The starting design was a nanobody that sat across a helix and the neighbouring strands of its target, the protein component of ribonuclease P from Bacteroidota.

Target sequence: MKFDLKKSERIHHRDEIQMLFTKGKTFVDFPFRVIYLSVPKETEAVKIAVSIPKKKIKKAVDRNLLKRRTKEAYRLNKHSLKSAIAKQEFTLLIMFIFQSKEILPFMEIQDKINRILLRLEKLYGKTD

Starting nanobody: QVQLQESGGGLVQAGGSLRLSCAASGSVSNIQFDGWYRQAPGKQRELLASILSNGNTDYADSVKDRFTISRDNAKNTVYLQINSLKPEDTAVYYCNSIYLDSSGGLEDYWGQGTQVTVSS

The predicted pose of the binder on its target:
């Protein structure tokens, strides 16, 4: 089982990010705001973006640390969701937006990311 | 370059209602998301409600039956209708907006807050 996070698994383009806001759905599991959207099937079952807005986390080094911790948490916990979505005729786009002013430790971030991924799996995992 | 101004707070009797407003000015065309939070003395700030630019909403379980978020795009104003108010709803209420810049980055903006006080 690979725990890498390929460039193809990441959302890079502003237009994809804009589409999440204009067509997607949202929920919150603090400190994360989650925006998600199903799109026509691509090679990857799931693609993610991580955003750490700079008004609350002002230092770039801290934003980069939180972004790395969030991507790491996803990378280690993504496989169940990816398997569930791979059975479907769509690709799932997920954006994680960090909305705390605190620099949270990895284990806390991982717990929250895992809960978010399980919630998304339940939303899509029983649909035919 | 977004400024947020809350209004509509005040003193209200238990069981009453208020409508809070958050008017946005500046570079408002790239606001993608708005939310309402509150913070009572000695407590952490909590999310109450959020709305995407497409109108999709989400609510905290503690308030979902009593609070309604809405947006008037012509006025660049987000509202929080807060009904059946209880003394435990006493807090400073804050609005928040998420701005999408040209590079795909996100910036958050916050208002200064408006006090809501609920008397029994």
């Amino acid at each position: 089982m690979k725990f890498d996070l390929k460039k193809s698994e990441r959302i890079h383009h502003r237009d994809e990010i804009q589409m999440l806001f204009t067509k997607g759905k949202t929920f919150v599991d603090f400190p994360f705001r989650v925006i998600y959207l199903s799109v026509p099937k691509e090679t990857e079952a799931v693609k993610i973006a991580v955003s750490i807005p700079k008004k609350k986390i002002k230092k770039a080094v801290d934003r980069n640390l939180l972004k790395r911790r969030t991507k790491e948490a996803y990378r280690l916990n993504k496989h169940s969701l990816k398997s569930a979505i791979a059975k479907q005729e769509f690709t799932l786009l997920i954006m994680f937006i960090f909305q705390s002013k605190e620099i949270l430790p990895f284990m806390e971030i991982q717990d929250k990311i895992n809960r978010i991924l399980l919630r998304l799996e339940k939303l899509y995992g029983k649909t035919d | 370059q977004v400024q947020l101004q809350e209004s509509g707070g005040g003193l209200v009797q238990a069981g009453g209602s208020l409508r809070l407003s958050c008017a946005a000015s500046g570079s408002v065309s790239n606001i993608q998301f708005d939310g309402w939070y509150r913070q009572a003395p000695g407590k952490q700030r909590e999310l109450l409600a959020s709305i995407l630019s497409n109108g999709n909403t989400d609510y905290a379980d503690s308030v979902k039956d009593r609070f309604t978020i809405s947006r008037d795009n012509a006025k660049n104003t987000v509202y929080l209708q807060i009904n059946s108010l209880k003394p435990e709803d006493t807090a400073v209420y804050y609005c928040n907006s998420i701005y999408l810049d040209s590079s795909g980055g996100l910036e958050d903006y916050w208002g200064q807050g408006t006090q809501v006080t609920v008397s029994s």

Numbering runs sequentially along each chain, not by an antibody scheme. All structures were models, and the effect of each change on binding was computed rather than measured.

CDR1 and CDR2 gathered around target F21, at the end of the helix, and CDR2 continued along the strand from target K25 to V28. Binder S50 and framework Y37 hydrogen-bonded to target R33. CDR3 reached from target R14 to the basic loop at K54 to K56.

The first mutant combined F33L in CDR1 with G104Y in CDR3 and was predicted to improve binding. The phenylalanine had rested against target F21, T26 and R33, and the smaller leucine kept only R33. Glycine had hardly reached target R14 and I17, whereas tyrosine lay against both, plausibly covering exposed helix surface. Binder D58 also gained a salt bridge to target R119. Neither substitution could be credited alone, and both entered the running best.

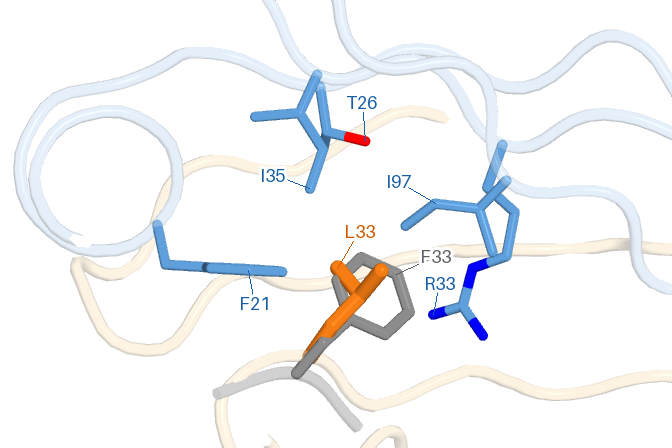
F33L near target F21, T26 and R33, with the old side chain gray, the new one orange and target residues blue. Each close-up shows one of several predicted models, with close polar atoms joined by dashes; only those that persist from model to model count as bonds in the text.

S50K with T57I, both in CDR2, made the nanobody far less likely to bind, by the model. Serine had hydrogen-bonded to target R33, while threonine only grazed target T26. The mutant could not be placed reliably, so its contacts were unknown. A long, positive lysine beside an arginine was a plausible cause, though not an isolated one.

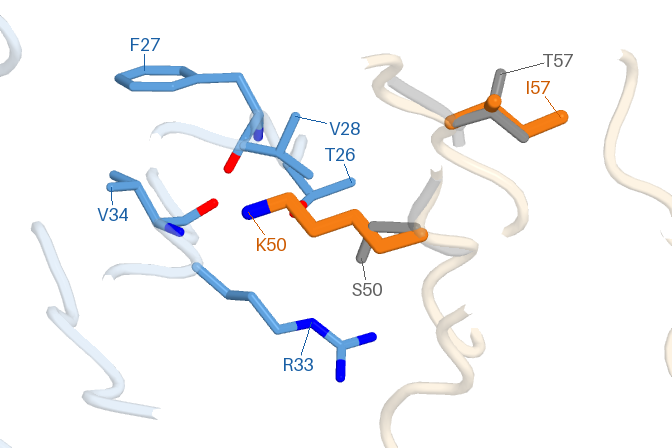
S50K and T57I, overlaid on the earlier pose, near target T26 and R33.

D58Y, in CDR2, was predicted to impair binding severely, and again no dependable pose emerged. Aspartate had lain against target F27, hydrogen-bonded to the backbone of V28 and paired with R119. A bulky, neutral ring probably could not replace that short carboxylate.

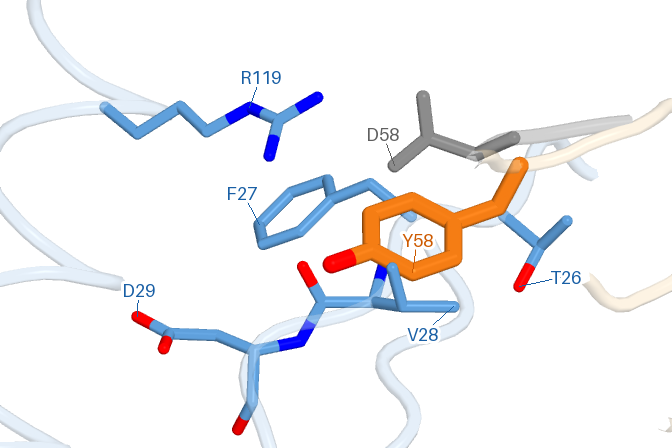
D58Y, overlaid on the earlier pose, near target F27, V28 and R119.

Pairing S50R with N96L in CDR3 gave a much poorer predicted binder. Both original residues had hydrogen-bonded to target R33, and the asparagine also to target Q99. With the placement uncertain, the explanation was only chemical inference: arginine brought bulk and like charge toward R33, and leucine had no polar side chain to offer it.

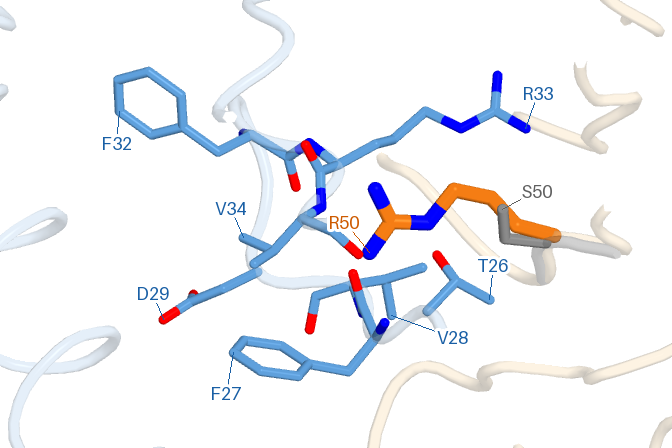
S50R, overlaid on the earlier pose, near target V28 and R33.

With S53Y and D58E in CDR2, the modelled interface deteriorated sharply. Tyrosine, like the serine before it, only brushed target F21. Glutamate kept the negative charge but lost the aspartate's contacts with target F27, V28 and R119, ending up loosely beside K25 and T26. This suggested that length mattered as well as charge, although the tyrosine may have contributed.

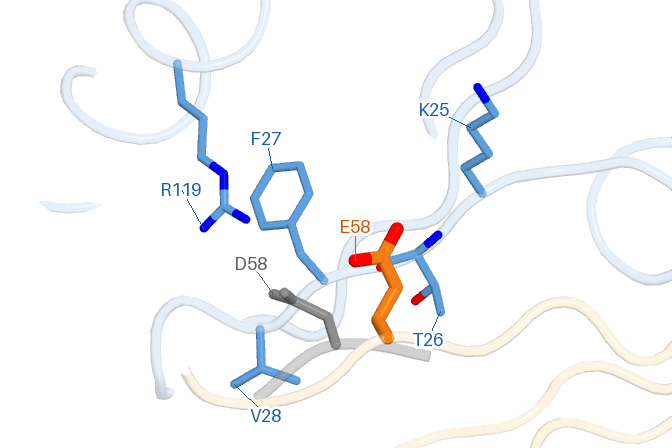
D58E near target K25, T26, V28 and R119.

Q32M, in CDR1, was predicted to impair binding greatly. Methionine leaned on target F21 just as glutamine had. Elsewhere, binder L33 gained target F21 and T26, while the D34 backbone lost its hydrogen bond to target R33 and the framework left target F30. These shifts did not clearly explain so large a drop.

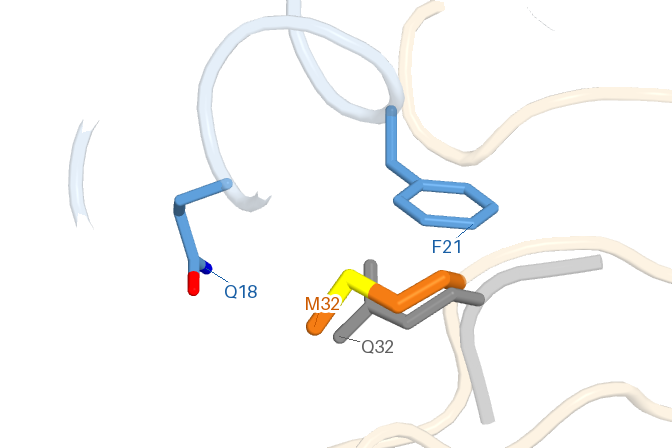
Q32M beside target Q18 and F21.

Q32K, at the same position, produced a better predicted binder. Lysine largely gave up the glutamine's contact with target F21, while neighbouring binder I31 settled against target Q18 and F21, and binder L33 reached target T26. The benefit may therefore have come from how the loop sat rather than from a lysine contact. This mutant became the running best.

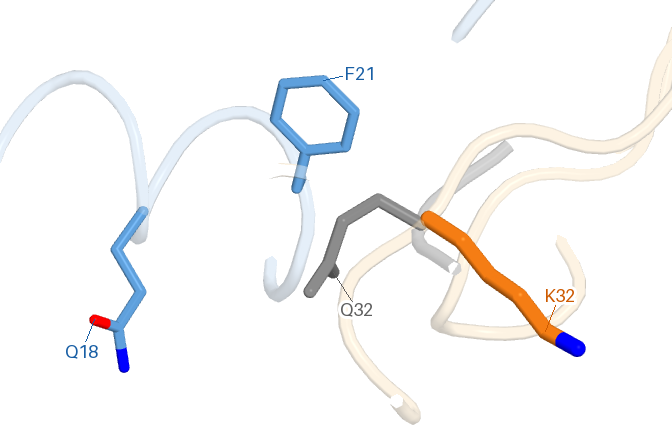
Q32K beside target Q18 and F21.

L52F in CDR2 with D108E in CDR3 left predicted binding about the same. Phenylalanine kept the leucine's contacts with target F21, G24 and K25 and exchanged I35 for T26, so this patch seemed to accept another hydrophobic side chain. Glutamate stayed against target P53 but traded the aspartate's hold on K55 for a hydrogen bond to Q99. Neither was kept.

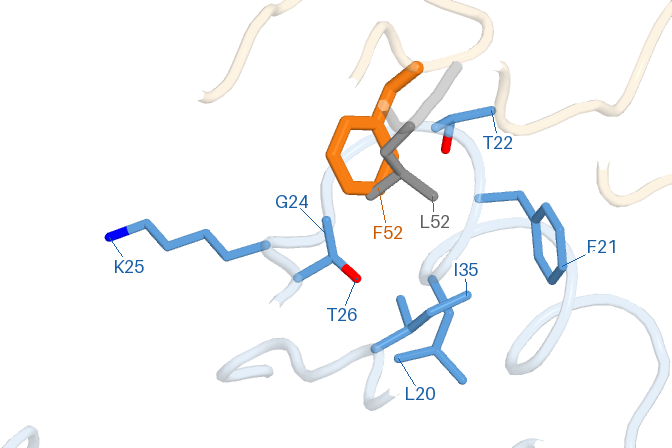
L52F among target F21, G24, K25, T26 and I35.

D108E alone also made no appreciable difference to predicted binding. Glutamate still touched target K55, but lost P53 and hydrogen-bonded to Q99 instead of the K55 backbone, apparently an even exchange. By implication, L52F had been roughly neutral too. The running best retained aspartate.

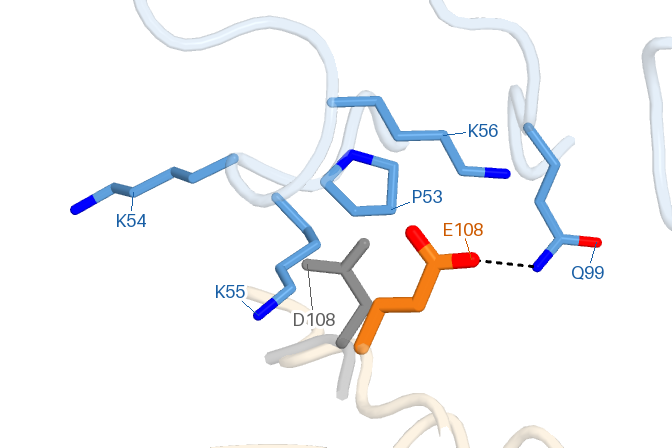
D108E near target P53, K55 and Q99.

The mutant carrying S50D and D58V was far less likely to bind, by the model. Aspartate at 50 replaced the serine's hydrogen bond to target R33 with a salt bridge and also bonded to target T26. Valine at 58, however, lost target F27, V28 and R119 and scarcely met T26. The new ion pair evidently did not rescue the design, and the result fitted the earlier losses when binder D58 was replaced.

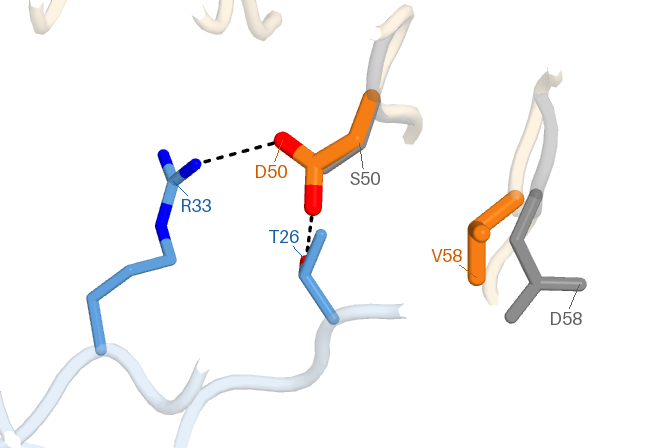
S50D and D58V near target T26 and R33, with the old binder overlaid on the new pose.

L52K together with Y104F caused a marked deterioration of the modelled interface. Lysine left the leucine's contacts with target F21, K25 and I35, lying instead against K23 and G24 and bonding to the G24 backbone. Phenylalanine stayed on target R14 and touched I17, but lacked the tyrosine's hydrogen bond to Q18. Putting a charge into a hydrophobic patch flanked by lysines seemed the likelier fault, though the two effects were not separated.

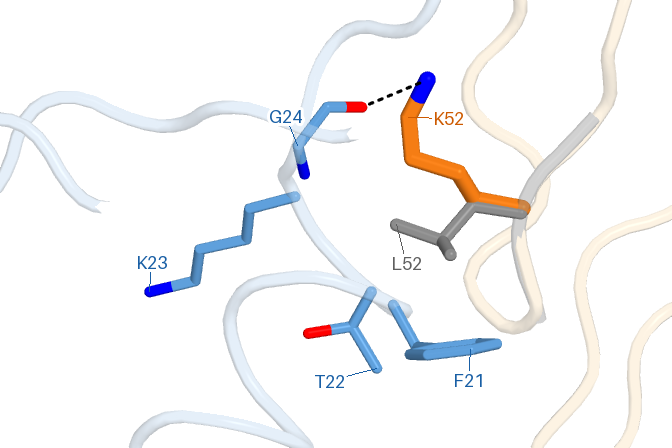
L52K near target F21, K23 and G24, with the old binder overlaid on the new pose.

Predicted binding was essentially unchanged by S53V. Serine's hydrogen bond to the backbone of target F21 gave way to nonpolar contact with F21 and T22, suggesting that either small side chain would serve here. The substitution was not carried forward.

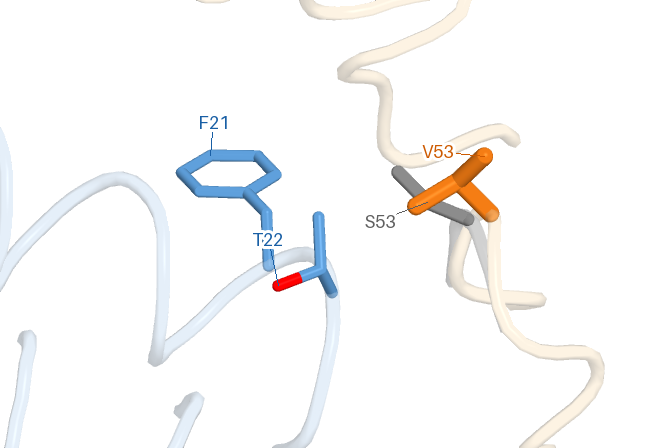
S53V beside target F21 and T22.

L33V with N54D in CDR2 yielded a far poorer predicted binder. Leucine had spanned target T26, R33 and I35, but the shorter valine met only F21. Aspartate remained against target T22 yet lost the asparagine's hydrogen bond to the G24 backbone, perhaps because a carboxylate cannot donate to a carbonyl. Either loss could have been responsible.

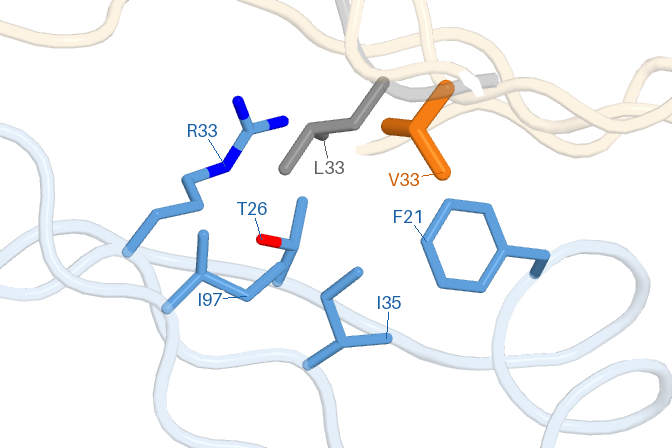
L33V near target F21, T26, R33 and I35.

With T57S and L106T in CDR3, the modelled interface improved. Position 57 remained marginal to target T26. Leucine 106 had contacted target F21, S51, M95 and I97, and threonine replaced all this with a hydrogen bond to S51. Meanwhile binder I98 gained target P53, D108 bonded to the target K54 backbone, and W110 reached target Q99. The smaller residue may have let CDR3 settle closer, although its effect was not isolated. Both substitutions joined the running best.

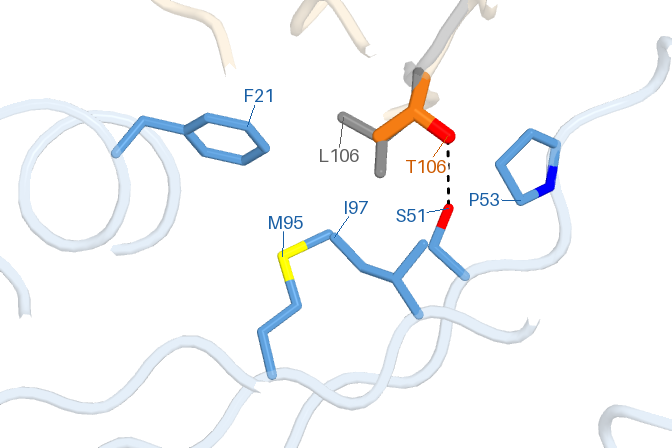
L106T near target F21, S51, M95 and I97.

I98L with D108E, both in CDR3, was predicted to impair binding. Isoleucine had touched target R33, P53 and Q99, whereas leucine kept only R33. Glutamate gained a salt bridge to target K56 but lost P53 and the side-chain hydrogen bonds to the K54 and K55 backbone. The earlier neutrality of D108E pointed toward I98L, but the aspartate had since gained contact and may have become harder to replace. Neither was kept.

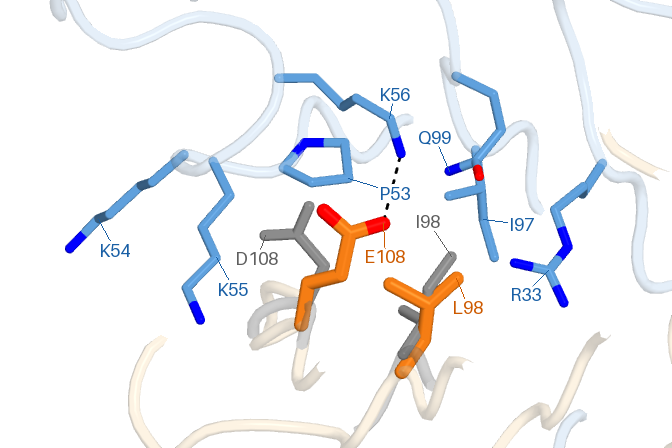
I98L and D108E near target R33, P53, K55, K56 and Q99.

The best design overall carried Q32K, F33L, T57S, G104Y and L106T. It was a far better predicted binder than the start, with a confidently modelled interface.

Final nanobody: QVQLQESGGGLVQAGGSLRLSCAASGSVSNIKLDGWYRQAPGKQRELLASILSNGNSDYADSVKDRFTISRDNAKNTVYLQINSLKPEDTAVYYCNSIYLDSSYGTEDYWGQGTQVTVSS

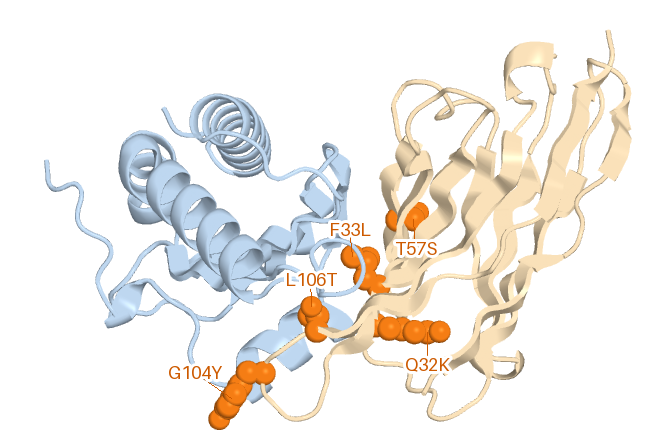
The final complex, with the target pale blue, the binder pale orange and side chains that differ from the start as orange spheres.

Against this target, the predictions favored hydrophobic cover around target F21 and I35, supplied by binder I31, L33 and leucine or phenylalanine at 52. They favored short polar side chains along the strands: binder S50 and N96 toward target R33, N54 toward the G24 backbone, and most clearly D58 toward V28 and R119. In CDR3, the preferred set was Y104 on target R14, T106 at target S51, I98 against target P53, and D108 along the basic loop. Lysine did better than glutamine at binder position 32.

The choices to avoid were methionine at 32, replacement of D58 and, on the weaker evidence of paired substitutions, charge at 50, 52 or 54, valine at 33 and leucine at 96 or 98. Although the target surface was basic, the model favored well-fitted side chains over simply adding salt bridges.